# Interface mutations in a minibinder against a DUF3783 protein

The target was a DUF3783 domain-containing protein from Ruminococcus.

Target sequence: MKELAMFYNFSDERFRKAKFALMPLKIQVKKVEKEDFNQPIGFLAGIKGVEPAAEKFDGDGFDEEMIVMHNFTNKTIDSLIKALNKCGVGRVPLKAVITPTSKDWDSLTLIKALKADHEEMLKKLKMKS

Starting binder sequence: MPPDFSNLRVFRGRDADGDEVVLLARLREIGDEIVAVLVLAFRNGDDYDSVAMYRTPEDAEAVVRELVAAYGMREVEQ

Computed backbone of the complex, before any changes:
Amino acid sequence: MKELAMFYNFSDERFRKAKFALMPLKIQVKKVEKEDFNQPIGFLAGIKGVEPAAEKFDGDGFDEEMIVMHNFTNKTIDSLIKALNKCGVGRVPLKAVITPTSKDWDSLTLIKALKADHEEMLKKLKMKS
Amino acid sequence: MPPDFSNLRVFRGRDADGDEVVLLARLREIGDEIVAVLVLAFRNGDDYDSVAMYRTPEDAEAVVRELVAAYGMREVEQ
Repeated sequence: MKELAMFYNFSDERFRKAKFALMPLKIQVKKVEKEDFNQPIGFLAGIKGVEPAAEKFDGDGFDEEMIVMHNFTNKTIDSLIKALNKCGVGRVPLKAVITPTSKDWDSLTLIKALKADHEEMLKKLKMKS
Repeated sequence: MPPDFSNLRVFRGRDADGDEVVLLARLREIGDEIVAVLVLAFRNGDDYDSVAMYRTPEDAEAVVRELVAAYGMREVEQ
């Protein structure tokens, strides 16, 4: 499996646009449903040795769009961002790459960290500029 | 070594199109782990498009060096 992009809470229309835009880049796409938000993101991405959680998620979850990327290089990250802008999906604020550190986190843990880091880091960047 | 969560490192460079790329790096405690948070931000108009990476502190410096090389970055003072 090459590059994989996992999409959260996209409308069917926005997901279809993204899927079509990423196809020429040979980026595989997957939609993650709420019932799997408690699964390790590494399991959802097919990383060997990451085991599933036994229970399905039945809580409130989250509604924000998020993209979680596996096996991306920095060049492929750049290509994804440009493709999403070109196809009309545009900016998606919450994006992360799976790493050995994060592979065992579930999506609920990831988005909590990502929202905090996104706000904190961009705030400091804008204040500095 | 105790983590320094107040020590934000900022690197600025450019992509192939000449557009600003910024790398922000700091240590954070997430759950019971100390992680290096790397945020790679691409300029997009008045805003940034960003991607986060969560690494061990040990692995983070090699990743920072790789990104610095890829985007011709210089570290800036905070």

All structures and binding changes described here were computed predictions, not experimental observations.

## Binder strand 4 and its neighbours

The first candidate changed V to Y at position 51 and Y to K at position 54, both on strand 4. V51 had touched target M69, I77, K95 and A96, while Y54 lay among target W105, L110, A113 and D117. The model expected binding to hold, and the starting design remained the current lead. Y51 kept similar contacts, and K54 met target W105 and formed a salt bridge with D117. Either may have offset the lost ring.

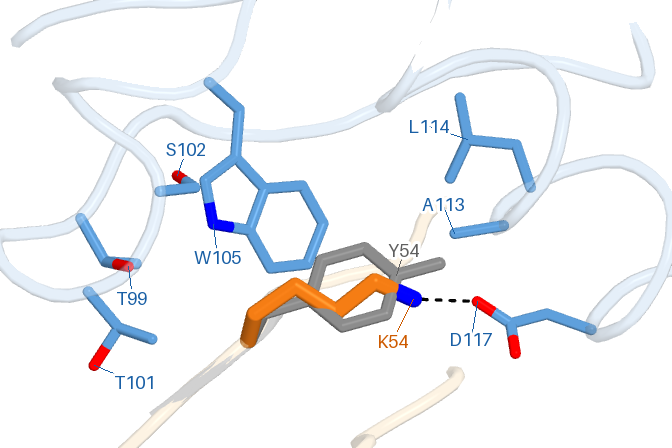
Y to K at position 54 near target W105 and D117, with the old side chain gray, the new one orange and target residues blue. Throughout, dashed lines are the polar contacts of just the one model drawn; the text follows the consensus of the predictions, so the two can differ.

Next came V to Y at position 39, on strand 3 against target M121, with Y to G at position 54. The pair was predicted to be strongly affinity-lowering and was dropped. Y39 hydrogen-bonded to target H118, but G54 kept only a backbone bond to target T99. Unlike lysine, glycine offered nothing to target W105 or D117, the likely cause.

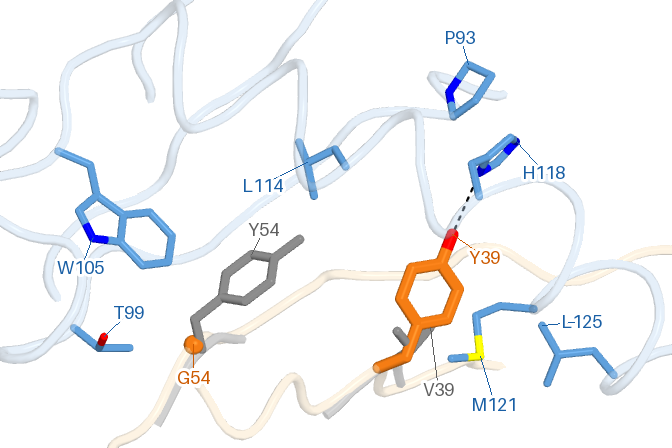
Y to G at position 54 and V to Y at position 39, with target W105, H118 and M121.

L to M at position 24, on strand 2 against target M121 and L125, was combined with V to T at position 35, which grazed target T101. The modelled interface was likely better than the current lead's, and both mutations were carried forward. Both residues kept their partners, so the contacts did not explain the gain.

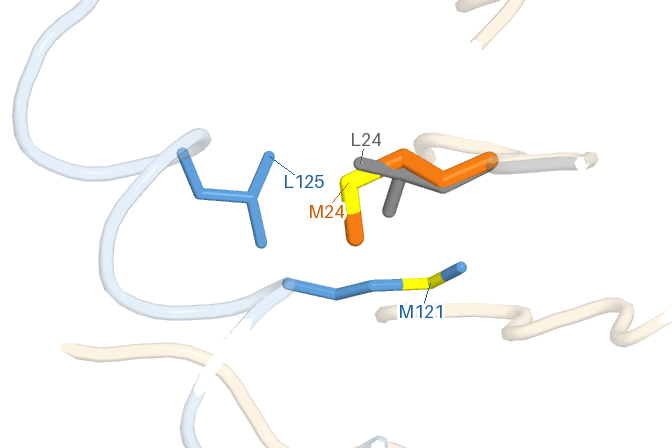
L to M at position 24, with target M121 and L125.

V to R at position 37, on strand 3 beside target D117, accompanied V to E at position 51, by target M69 and I77. On this prediction, binding would be much weaker, and neither was kept. R37 gained a salt bridge to target D117, while E51 lost target M69 and A96. A charge in that largely nonpolar patch was probably costly, though R37 may have contributed.

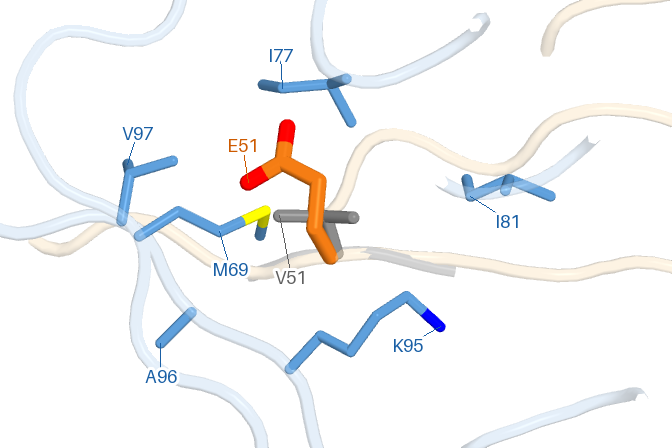
V to E at position 51, with target M69, I77, K95 and A96.

Another candidate changed D to K at position 17, a loop residue paired with target K82, and V to D at position 51, in the same nonpolar patch. The mutations compromised predicted affinity and were discarded. The binder shifted, K17 had no stable partner, and D51 met target R91 and P93 instead. The patch again appeared unsuited to an acid, although the lost salt bridge could also have mattered.

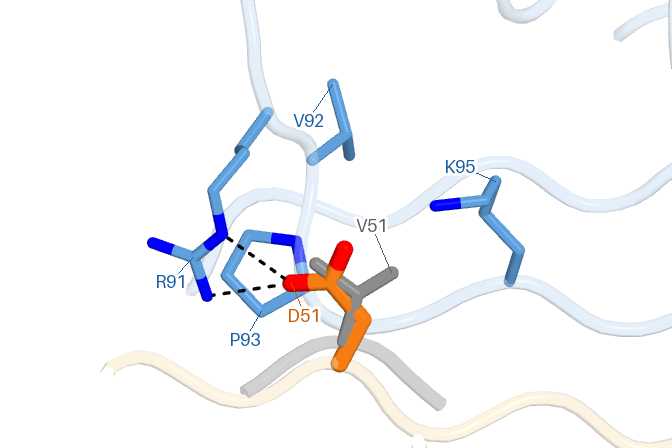
V to D at position 51, with the old binder laid onto the new pose beside target R91 and P93.

## Around target R91

R to S at position 12, on strand 1 near target K128, came with D to E at position 49, on strand 4 against target I81, R91 and K95. Bearing both, the binder was predicted to bind with unchanged strength, so the current lead stood. S12 made no lasting contact, and E49 preserved the packing and salt bridge, suggesting that either acid fitted.

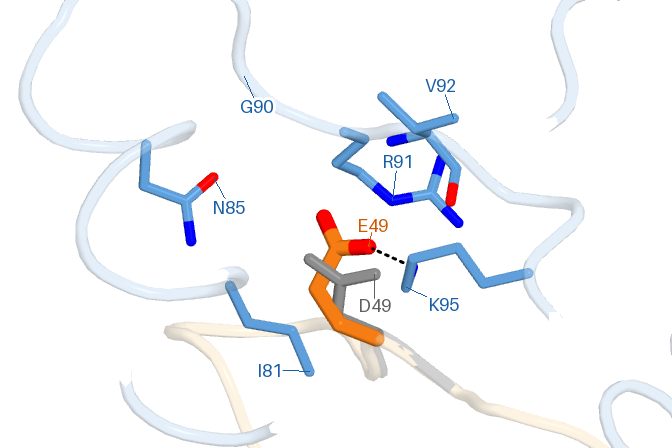
D to E at position 49, with target I81, R91 and K95.

R to L at position 12 again removed the positive charge near target K128, now alongside N to D at position 44, on strand 3 just within reach of target N85. The model expected little change, and neither was adopted. D44 formed a salt bridge with target R91, perhaps too exposed to water to add much.

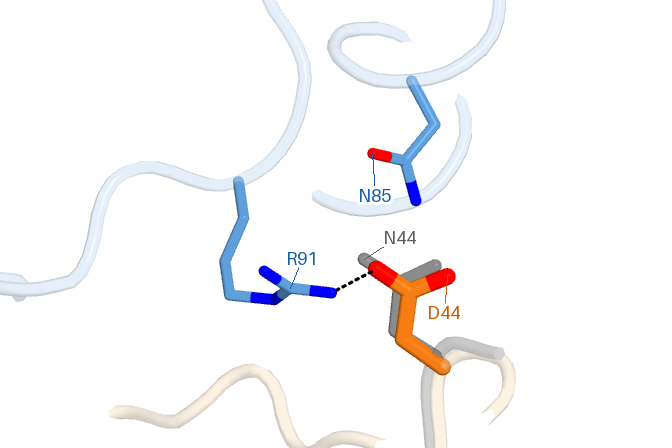
N to D at position 44, with target N85 and R91.

The next mutations were D to W at position 47, which brushed target R91 and K126, and Q to W at position 78, the binder's unengaged terminus. The candidate was predicted to be affinity-preserving and was not retained. W47 rested on target R91, and W78 on target K124, L125 and K128. Binder Y48 lost its backbone bond to target R91, possibly cancelling the added packing.

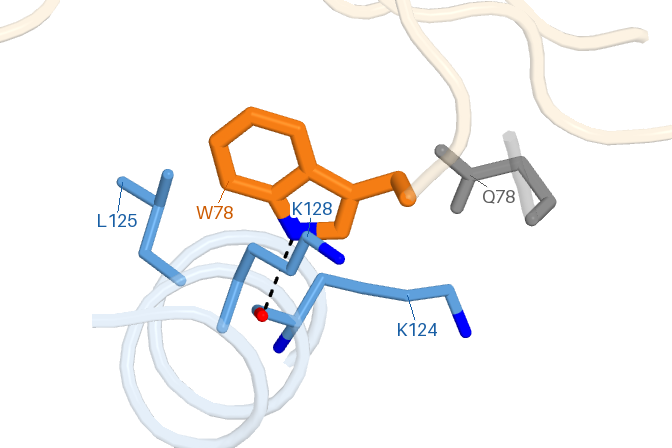
Q to W at position 78, with target K124, L125 and K128.

## The sheet facing the target's C-terminal helix

V to W at position 22, on strand 2 against target L125, was paired with Y to M at position 54, between target W105 and D117. The computed interface was likely far worse than the current lead's, and the pair was dropped. W22 reached target K128. M54 still touched target W105 but lacked the polar link to D117 that tyrosine and lysine provided. That plausibly hurt, although the bulk of W22 could not be excluded.

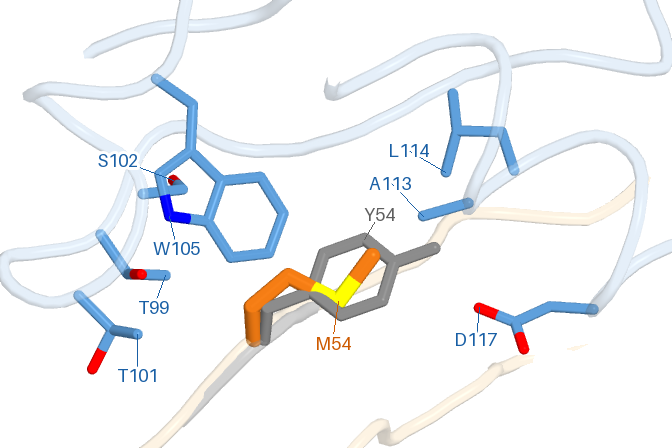
Y to M at position 54, with target S102, W105 and D117.

D to N at position 15, on strand 1 near target D78 and K82, accompanied V to F at position 39, against target M121. On this prediction, binding would be stronger, and the candidate became the current lead. N15 replaced a like-charge approach to target D78 with a hydrogen bond, and F39 spanned target H118 and M121. Reduced repulsion, fuller packing or both could account for the gain.

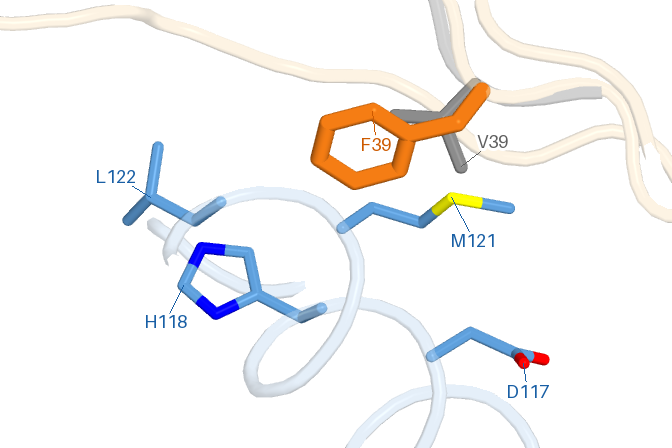
V to F at position 39, with target H118 and M121.

L to Q at position 8, in a loop touching target M121, came with R to Y at position 55, on strand 4 against target T99. The mutations spared predicted affinity but were not carried forward. Q8 traded packing for a hydrogen bond to target K124, apparently an even exchange, and Y55 stayed on target T99.

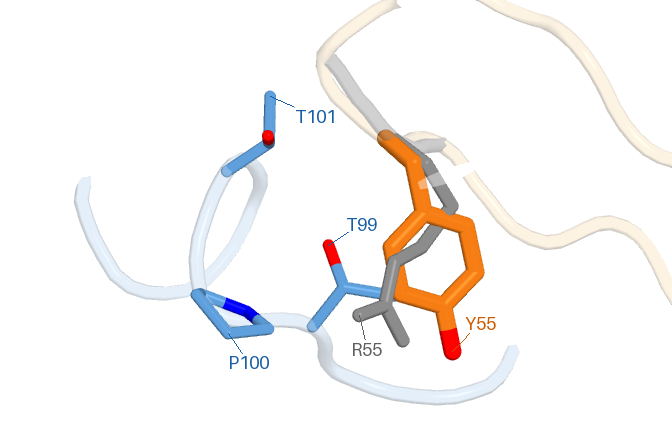
R to Y at position 55, with target T99, P100 and T101.

V to I at position 22, against target L125, was tried with V to K at position 37, against target D117 and M121. With these substitutions, the binder was expected to bind much less strongly, and both were discarded. I22 kept its contact. K37 formed a salt bridge with target D117, but binder Y54 lost its packing there and its bond to the backbone of target A113. Together with the arginine candidate, this suggested that long basic residues here disturbed Y54.

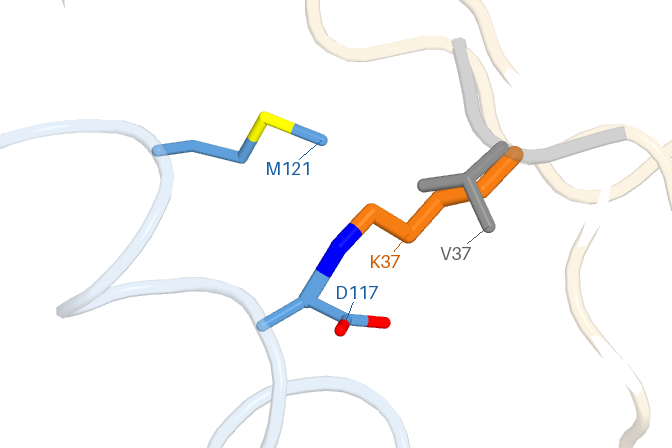
V to K at position 37, with target D117 and M121.

## The flanks of the interface

D to Y at position 17, paired with target K82, accompanied A to V at position 70, on the binder's helix and scarcely reaching target N74. The model expected binding to hold, leaving the current lead in place. Y17 lay against target D78 and K82, and V70 against target N74. The new packing may have balanced the lost salt bridge.

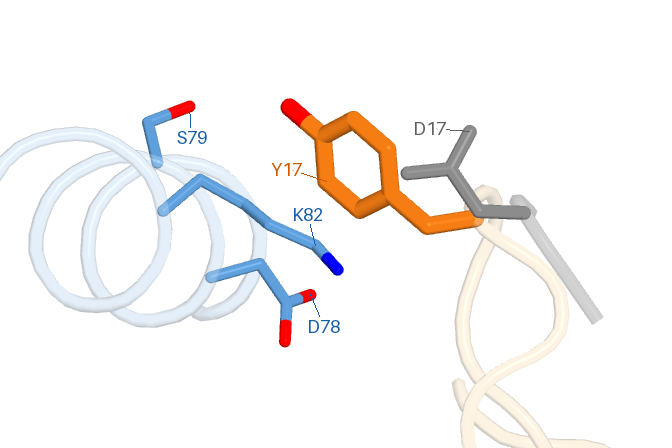
D to Y at position 17, with target D78 and K82.

A to L at position 41, on strand 3 skimming target L125, was combined with D to E at position 47, then bridging target R91 and K126. The model classed the pair as affinity-preserving, and it was set aside. L41 made only marginal contact, and E47 retained target R91 alone, suggesting that the second bridge was dispensable.

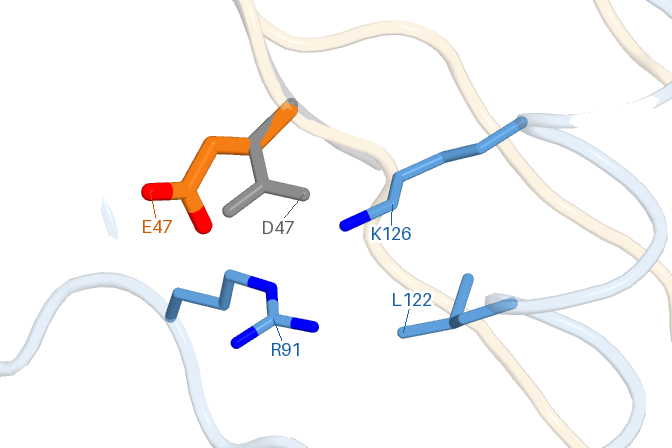
D to E at position 47, with target R91, L122 and K126.

On strand 2, R to Y at position 26 and R to D at position 28 replaced two salt-bridge partners of target D117. R26 had also paired with target E120. The predicted interface was likely worse than the current lead's, and neither was kept. Y26 hydrogen-bonded to target D117, while D28 put a like charge beside it. This acidic stretch probably favored positive partners at these positions.

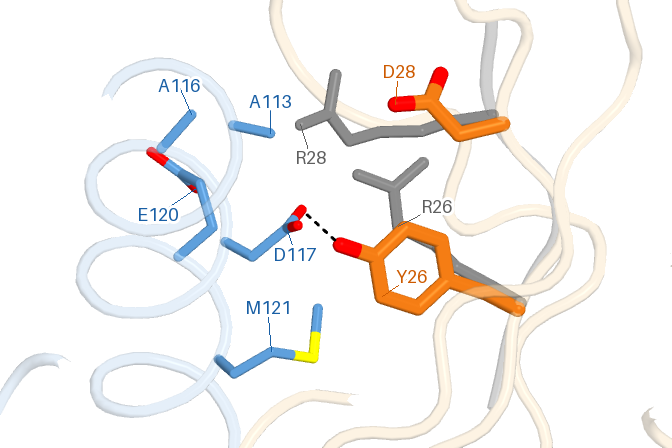
R to Y at position 26 and R to D at position 28, with target D117, E120 and M121.

R to A at position 28, which bonded to target A113 and D117, came with Y to V at position 71, a helix residue packed against and hydrogen-bonded to target N74. On this prediction, binding would be weaker, so the current lead stayed. A28 lost steady contact and V71 hardly reached the target. Either loss could explain the decline.

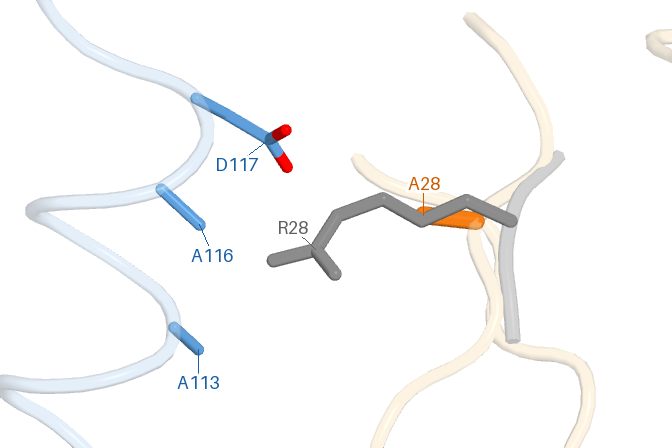
R to A at position 28, with target A113, A116 and D117.

Two loop mutations followed: L to I at position 8, against target M121, and D to W at position 17, by target D78 and K82. They left computed affinity about the same and were not adopted. I8 added target K124, and W17 covered target D78 and K82 as tyrosine had, suggesting that both sites were tolerant.

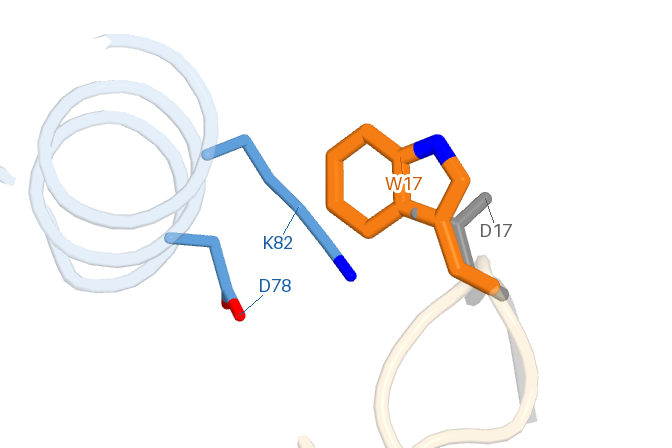
D to W at position 17, with target D78 and K82.

I to V at position 30, on strand 2 against target W105, was paired with R to A at position 55, against target T99. Carrying both, the binder was predicted to bind with similar strength, and the current lead was retained. V30 still reached target W105, while A55 only grazed target T101, implying that the side chain at 55 contributed little.

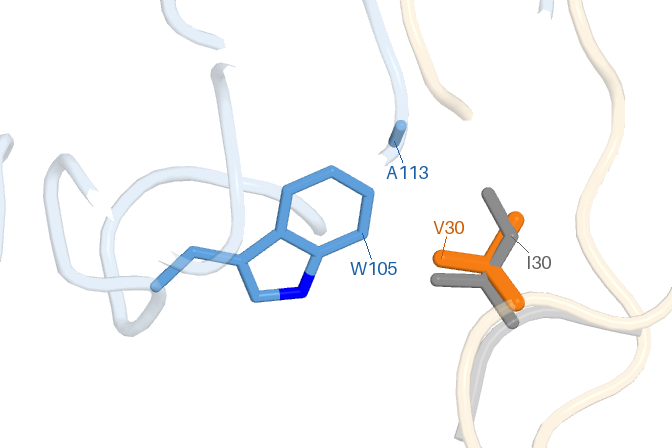
I to V at position 30, with target W105 and A113.

## The whole interface

The best design carried L to M at position 24, V to T at position 35, D to N at position 15 and V to F at position 39. It was predicted to bind far better than the start, with a confidently modelled interface.

Final binder sequence: MPPDFSNLRVFRGRNADGDEVVLMARLREIGDEITAVLFLAFRNGDDYDSVAMYRTPEDAEAVVRELVAAYGMREVEQ

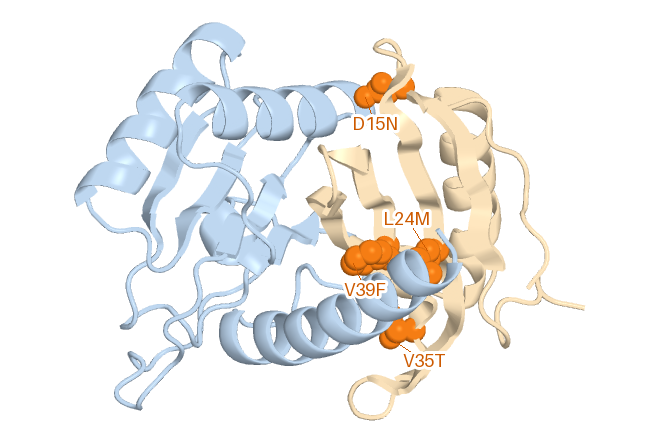
The final complex, with the target pale blue, the binder pale orange and side chains that differ from the start as orange spheres.

The predictions favored a binder whose strand 4 made backbone hydrogen bonds along target R91 to T101. Position 51 suited an uncharged side chain able to pack on target M69. Position 54 appeared to need one reaching both target W105 and D117, as tyrosine did. On the neighbouring strands, the favored arrangement was a compact V37 with arginines at 26 and 28 facing the target's acids. N15 with F39, and M24 with T35, improved predicted binding as pairs, so no single mutation could be credited.

The predictions argued against acids at 51, glycine or methionine at 54, long basic residues at 37 and removal of R28, although each was tested alongside another mutation. The substitutions tried at positions 8, 12, 44, 47, 55 and 78 made little predicted difference, even when they added contacts.